# A minibinder against an Ancylostoma SCP domain

An arginine stands at the start of a short helix on this target, an SCP domain-containing protein from the hookworm Ancylostoma, with another arginine and two lysines close by. A helical minibinder lies across this basic patch and the neighboring strands and loops.

Target sequence: MASMEKLLLLLTVTLAAAYYTEDGEYIRRHIIVRNSGKCSIARNMRELIDRHHNYLRQKVAHGEEYLGKKFDEQEMCGLVYDCDLERVADQEQQKPGTAAAQKLGVVRFKREYKGSQLSAVQAGLEALVNDNDKLRQMTNPKATRFGCYVRYGRFPPKNVPEVDVVCVYDKKTRRKDAQKPKGDFCYEHFEEGDEESRKCSFYKNAKCLWDLCYVLEEGEEPNAP

Starting binder: GLEKLEKLFNEFKEYTEDTEENYKSKEDLEKRLKKLDKKKEKFMKEYEKYKNKESEVVYSIIEDWPYVLADAEDLKEDYEKLKQ

Predicted structure:
């Protein structure tokens, strides 16, 4: 009995640890960061937020069920994490409306926590799929860049330990933009005999990376671990 | 009291959202914007009575207000574009 419980615990801990470590390694290969020297939130928090967004977008692109939601296959841009937008998210958190004045998209949430701040942010991001407006902003197929800021503290009115997360996106999502999913996720054909490549169409300069269309500026490349 | 404030806020917010999804023409948008301005005025008048009250209702409104206002301003910009 003790050995079976120990085995099951080891399996669950191993999977969780491999998820963070392996996903962290994998995510660094998928994470493209603009102006990384200007980022102020912790790297592991930034990577958690980026991984959530781009994994969610990949699931949407594939038309896969994810977090209890079913999506239709579609073309989807990948998000470059932009530390200039992280700075805008910091400003937005201090003075709400700053990002809207610049016509940028915003998602904001607060979540109580008693342990890990990383876990609270992850759970909060996952819960957002149940908020249609925030989900639309996080999965806007034509958004190409984002950045977020995270604060910890006790905030009115509850004054309990909370994370306060603001994310800012280069394309604001409007309700009038509600539309059926369009196109297919991109795919680069590597071998003769495979299905033909499916190309990015929303932006001429987009590069297909990990089934997402990344709009890259000069010098923006996936960094090696 | 706070029930009336919350109702007026929700009416303004919901009408902004409905307009964004469902306006049918430049003329319809113009009519909706005038009605939206009246709803905003009713809300603001009631809000002044409670703006300093420490309650979840007032705090929630303070957090949402900049975004609802920005959405309403976007609709005014849509109208100005349609006039051109």

All structures and binding effects here come from computed models of the complex, not from measurement. Each candidate is compared with its parent, the best design so far. Residues numbered up to 84 are the binder's, and all higher numbers are the target's.

## The third helix and its partners

The first candidate changes glutamate 63 to isoleucine, proline 66 to isoleucine and tyrosine 67 to arginine. Glu63 pairs with Lys110, Pro66 rests on Pro96, and Tyr67 lies against Val106 and hydrogen-bonds to Glu92. The trio leaves the predicted hold on the target far looser, with no reliable placement. Losing three neighboring contacts may be too much.

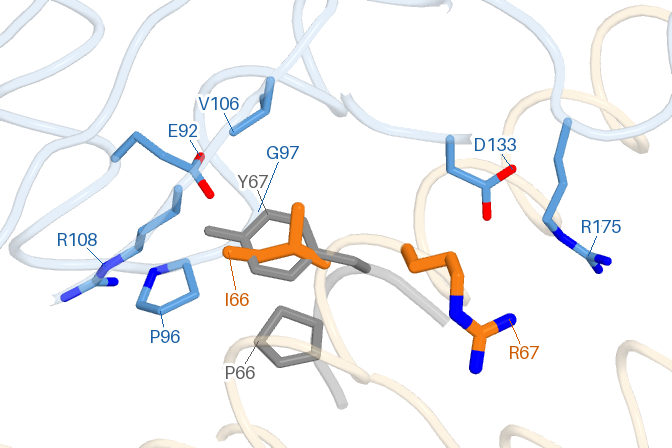
Tyrosine 67 to arginine and proline 66 to isoleucine near Glu92, Pro96 and Val106, with old side chains gray, new ones orange and target residues blue. Throughout, dashed lines are the polar contacts of just the one model drawn; the text follows the consensus of the predictions, so the two can differ.

Next come proline 66 to methionine and leucine 75 to glutamine. Pro66 meets Pro96, while Leu75 only grazes Arg174. The pair is likely very detrimental to binding, and the model cannot settle the complex. Methionine may fit poorly where a compact ring sat.

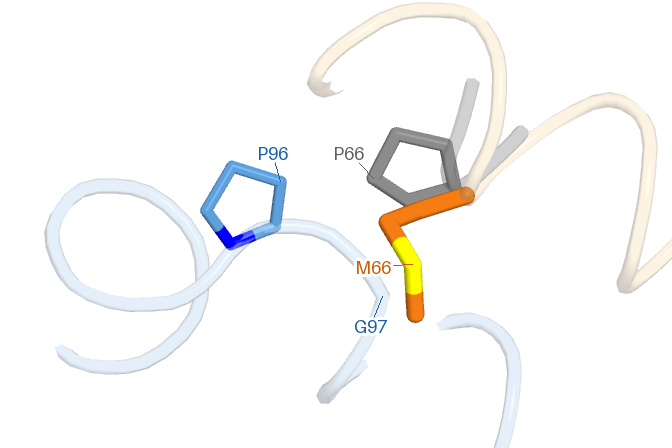
Proline 66 to methionine, beside Pro96 and Gly97.

Another candidate takes tyrosine 59 to asparagine, alanine 70 to arginine and glutamate 77 to histidine. Tyr59 covers Pro156 and Pro157, Ala70 skims Ala100 and Lys172, and Glu77 pairs with Lys103. It is predicted to bind far more loosely, in no dependable position. Lost nonpolar contact and a positive charge near Lys172 are both plausible causes.

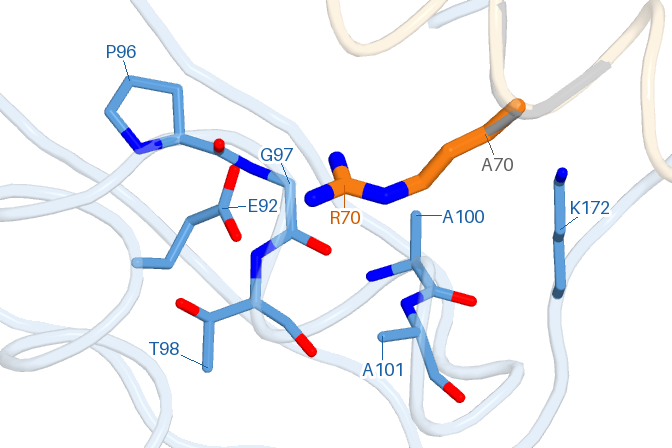
Alanine 70 to arginine, overlaid on the parent's pose near Ala100 and Lys172.

Glutamate 21 to aspartate comes with tyrosine 67 to tryptophan and aspartate 71 to phenylalanine. Glu21 brushes Arg175, Tyr67 meets Glu92 and Val106, and Asp71 pairs with Lys172. The modelled hold is much looser, and the placement uncertain. Two large rings may crowd the surface, and phenylalanine cannot form a salt bridge.

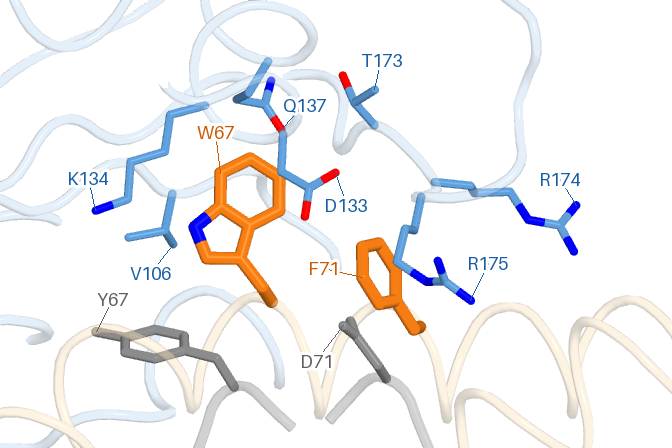
Tyrosine 67 to tryptophan and aspartate 71 to phenylalanine, near Val106, Asp133 and Arg175.

Now glutamate 21 to leucine joins tyrosine 59 to isoleucine and tyrosine 67 to arginine. The old residues touch Arg175 lightly, the Pro156–Pro157 pair, and Glu92 and Val106, respectively. This set is likely very beneficial for binding, and it becomes the parent. Leu21 lies against Arg175, Ile59 keeps both prolines, and Glu56 gains a salt bridge to Lys158. Nonpolar contact may explain the gain, since Arg67 sits near the like-charged Arg175. Arg67 also appeared in the first candidate, so its company evidently matters.

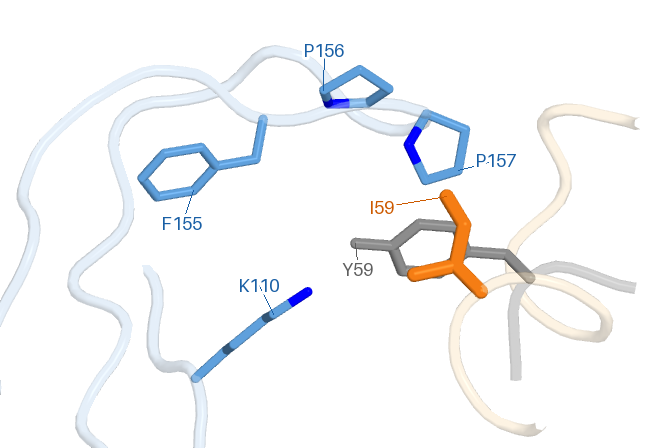
Tyrosine 59 to isoleucine, beside Pro156 and Pro157.

## The basic patch and the proline loop

The next substitutions are glutamate 17 to aspartate, leucine 21 to threonine and aspartate 74 to asparagine. Glu17 and Leu21 contact Arg175, and Asp74 bridges to Lys172. Binding is predicted to be far looser. The binder shifts, Asn74 hydrogen-bonds to the Ala100 backbone, and Glu20 loses Arg175. Removing the charge at 74 may release an anchor.

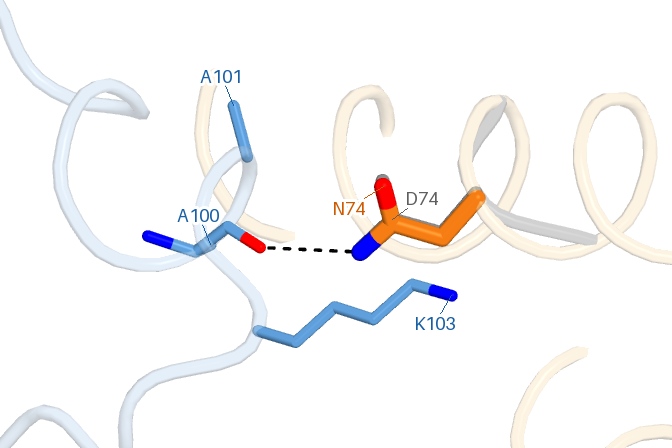
Aspartate 74 to asparagine near Ala100 and Lys103, with the parent overlaid on the new pose.

Glutamate 56 to aspartate accompanies alanine 70 to isoleucine and aspartate 78 to glutamate. Glu56 meets Pro157 and Lys158, Ala70 skims Ala100 and Lys172, and Asp78 bridges to Arg174 and Lys176. The computed hold loosens greatly. Ile70 gains contacts, including Val106, but the binder moves, Glu63 loses Arg108 and Glu78 keeps only Lys176. Added bulk may displace the helix.

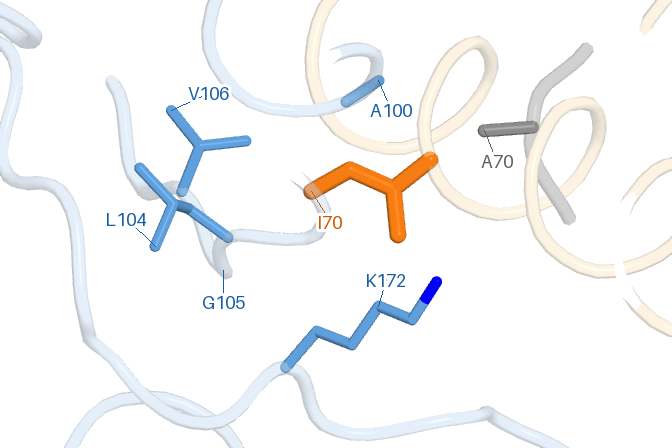
Alanine 70 to isoleucine, among Ala100, Val106 and Lys172.

Glutamate 20 to aspartate is paired with glutamate 54 to glutamine. Glu20 bridges to Arg175 and hydrogen-bonds to the backbone there and at Lys176, while Glu54 touches Pro156. These are likely very detrimental to binding, and no trustworthy arrangement emerges. The contacts do not reveal which is responsible.

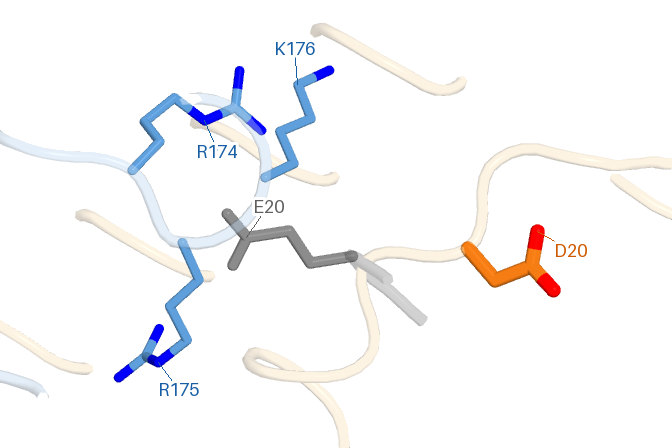
Glutamate 20 to aspartate, overlaid on the parent's pose beside Arg174, Arg175 and Lys176.

Then come glutamate 17 to tyrosine and leucine 75 to valine. Glu17 pairs with Arg175 but lies near the acidic Asp133, and Leu75 grazes Arg174. This candidate is predicted to bind more tightly, and both substitutions carry forward. Tyr17 lies against Arg175, Leu21 adds Lys176, and Val75 stays peripheral. An aromatic ring can suit arginine's flat charged group without repelling Asp133, which may outweigh the salt bridges lost to Arg175.

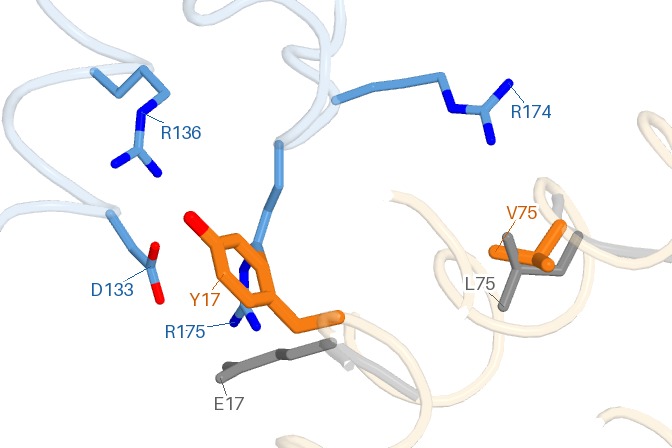
Glutamate 17 to tyrosine and leucine 75 to valine, with Asp133, Arg174 and Arg175.

Tyrosine 17 to histidine, glutamate 20 to lysine and glutamate 77 to methionine alter residues that contact Arg175, Arg174 and Lys176, and Lys103, respectively. They leave the predicted hold far looser, with the binder's position unresolved. Lys20 would face positive charges, a plausible source of repulsion.

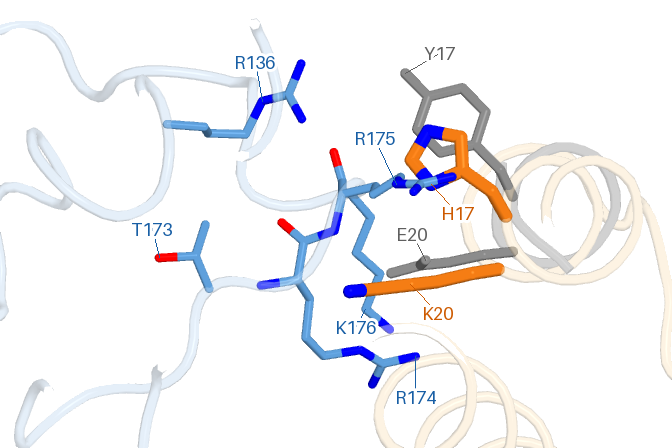
Glutamate 20 to lysine and tyrosine 17 to histidine, overlaid on the parent's pose near Arg174, Arg175 and Lys176.

## The strands and the central contacts

Glutamate 63 to proline comes with aspartate 78 to glutamate. Glu63 bridges to Arg108 and Lys110, and Asp78 to Arg174 and Lys176. The pair is likely very detrimental to binding, and the model finds no convincing fit. Proline removes a charge and may distort the helix, although Glu78 has now appeared in two weaker candidates.

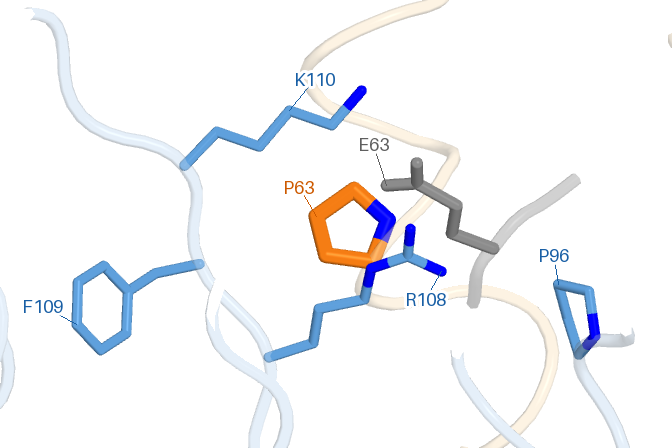
Glutamate 63 to proline, near Arg108 and Lys110.

The following candidate changes lysine 13 to proline, leucine 21 to glutamine and arginine 67 to alanine. Lys13 brushes Asp133, Leu21 lies against Arg175 and Lys176, and Arg67 grazes Val106. It is expected to bind more loosely. Gln21 keeps only Arg175, the other two make no lasting contact, and Glu20 loses its backbone hydrogen bond. Reduced packing or a disturbed first helix could explain this.

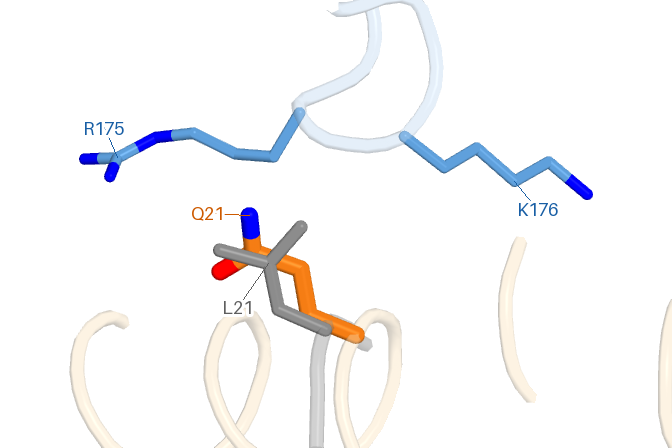
Leucine 21 to glutamine, beside Arg175 and Lys176.

Glutamate 20 to glutamine and aspartate 74 to tyrosine replace the acids that pair with Arg174 and Lys172, respectively. The modelled hold becomes far looser, with no credible placement. Neutralizing both probably leaves the basic patch short of partners.

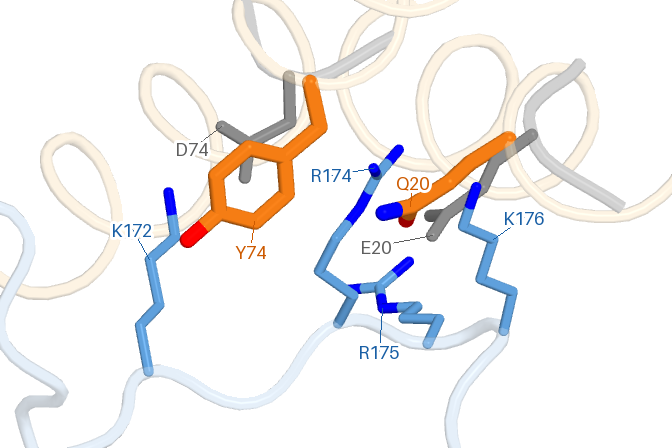
Glutamate 20 to glutamine and aspartate 74 to tyrosine, overlaid on the parent's pose near Lys172 and Arg174.

Tyrosine 17 to glutamate, leucine 21 to glutamate and arginine 67 to tyrosine restore three starting residues. In the parent, the first two contact Arg175 and the third grazes Val106. The reversal is likely very detrimental to binding. Glu17 and Tyr67 recover their old partners, but Glu21 makes no steady contact and Glu20 loses Arg174. Extra acid near a basic patch apparently does not guarantee a better fit.

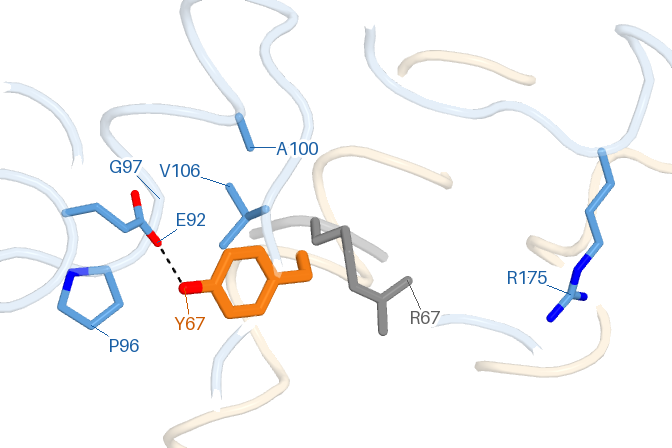
Arginine 67 to tyrosine, near Glu92, Val106 and Arg175.

Isoleucine 62 to threonine joins proline 66 to glutamine and glutamate 77 to valine. Ile62 skims Pro96, Pro66 rests on Pro96 and Gly97, and Glu77 pairs with Lys103. Predicted binding is about the same, so the parent stays. Gln66 hydrogen-bonds to the Pro96 backbone, Thr62 remains marginal, and Val77 makes no lasting contact. The Lys103 bridge seems dispensable, or else the new bond offsets it.

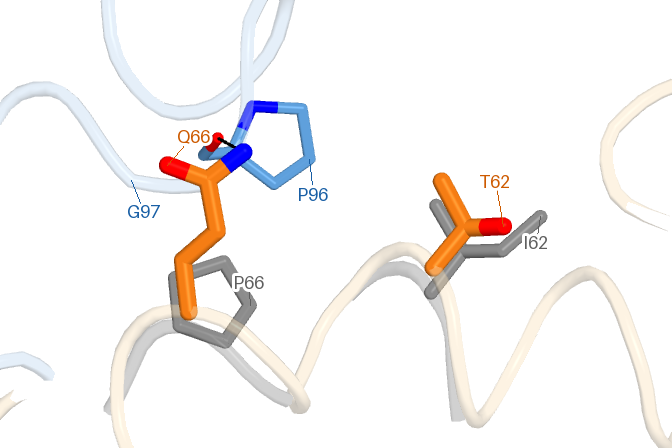
Proline 66 to glutamine and isoleucine 62 to threonine, beside Pro96 and Gly97.

## Around Lys172 and Arg174

Lysine 13 to histidine comes with aspartate 74 to tryptophan. Lys13 brushes Asp133, while Asp74 bridges to Lys172 and touches Arg174. The predicted hold is far looser. His13 has no steady partner, and Trp74 lies against Lys172 and Arg174, with a backbone hydrogen bond to the latter. That packing seems a poor replacement for charge.

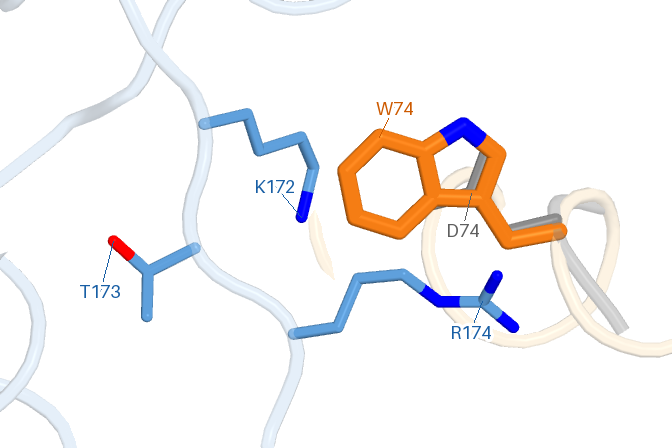
Aspartate 74 to tryptophan, against Lys172 and Arg174.

Another set takes glutamate 20 to aspartate, glutamate 56 to lysine and aspartate 74 to glutamate. Glu20 engages Arg174 and Lys176, Glu56 meets Pro157 and Lys158, and Asp74 bridges to Lys172. It is likely beneficial for binding and becomes the parent. The longer Glu74 bridges to both Lys172 and Arg174, Lys56 pairs with Glu112 and Glu162, and Asp20 keeps Arg174 while bonding to the Arg175 backbone. Better charge pairing probably helps, though the credit cannot be divided. Asp20 earlier belonged to a much weaker candidate, so context matters here too.

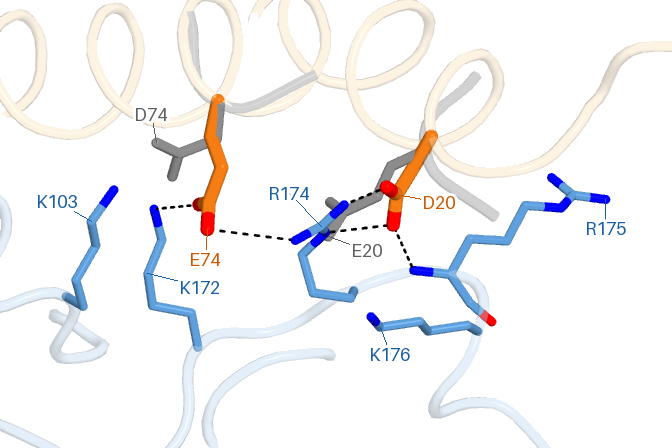
Glutamate 20 to aspartate and aspartate 74 to glutamate near Lys172, Arg174 and Arg175, with the parent overlaid on the new pose.

Alanine 70 to valine accompanies glutamate 74 to leucine and aspartate 78 to glutamine. Ala70 skims Ala100 and Lys172, Glu74 bridges to Lys172 and Arg174, and Asp78 to Arg174. This candidate is predicted to bind far more loosely, without a reliable position. The loss of both acids is a likely reason, perhaps compounded by bulk at 70.

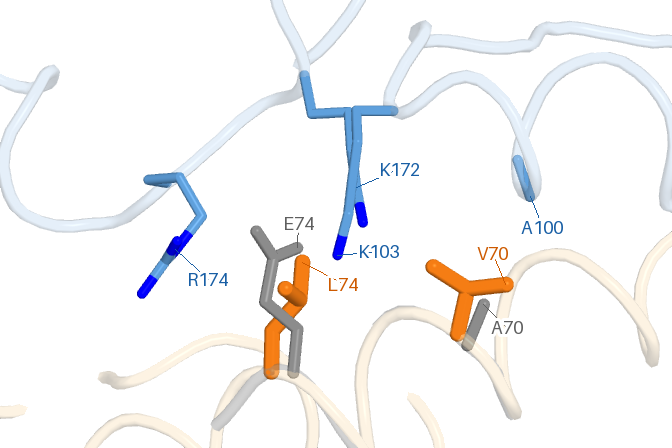
Glutamate 74 to leucine and alanine 70 to valine, overlaid on the parent's pose near Ala100, Lys172 and Arg174.

## What the target wants

The best design carries Tyr17, Asp20, Leu21, Lys56, Ile59, Arg67, Glu74 and Val75. It has a confidently modelled interface and is predicted to bind far better than the starting binder.

Final binder: GLEKLEKLFNEFKEYTYDTDLNYKSKEDLEKRLKKLDKKKEKFMKEYEKYKNKESKVVISIIEDWPRVLADAEEVKEDYEKLKQ

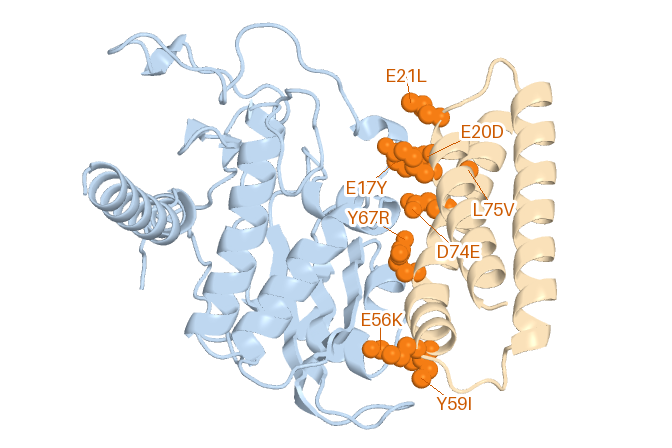
The final complex, with the target pale blue, the binder pale orange and side chains that differ from the start as orange spheres.

The predictions favor acids at binder positions 20, 71, 74 and 78, facing Lys172 and Arg174, and at 63, facing Arg108 and Lys110. Position 74 gives the most consistent signal, since every candidate that removes its charge fares far worse. Beside Arg175 they favor tyrosine at 17, with leucine at 21, although Leu21 is not among the final model's main contacts. Isoleucine at 59 suits Pro156 and Pro157, while Lys56 finds Glu112 and Glu162, and Arg67 ends up paired with Asp133.

The models argue against enlarging Ala70, removing the acid at 20, putting proline at 13 or 63, and replacing Pro66 with a larger nonpolar residue, though glutamine there appears tolerated. Because the substitutions always come in groups, these preferences are inferences from combinations.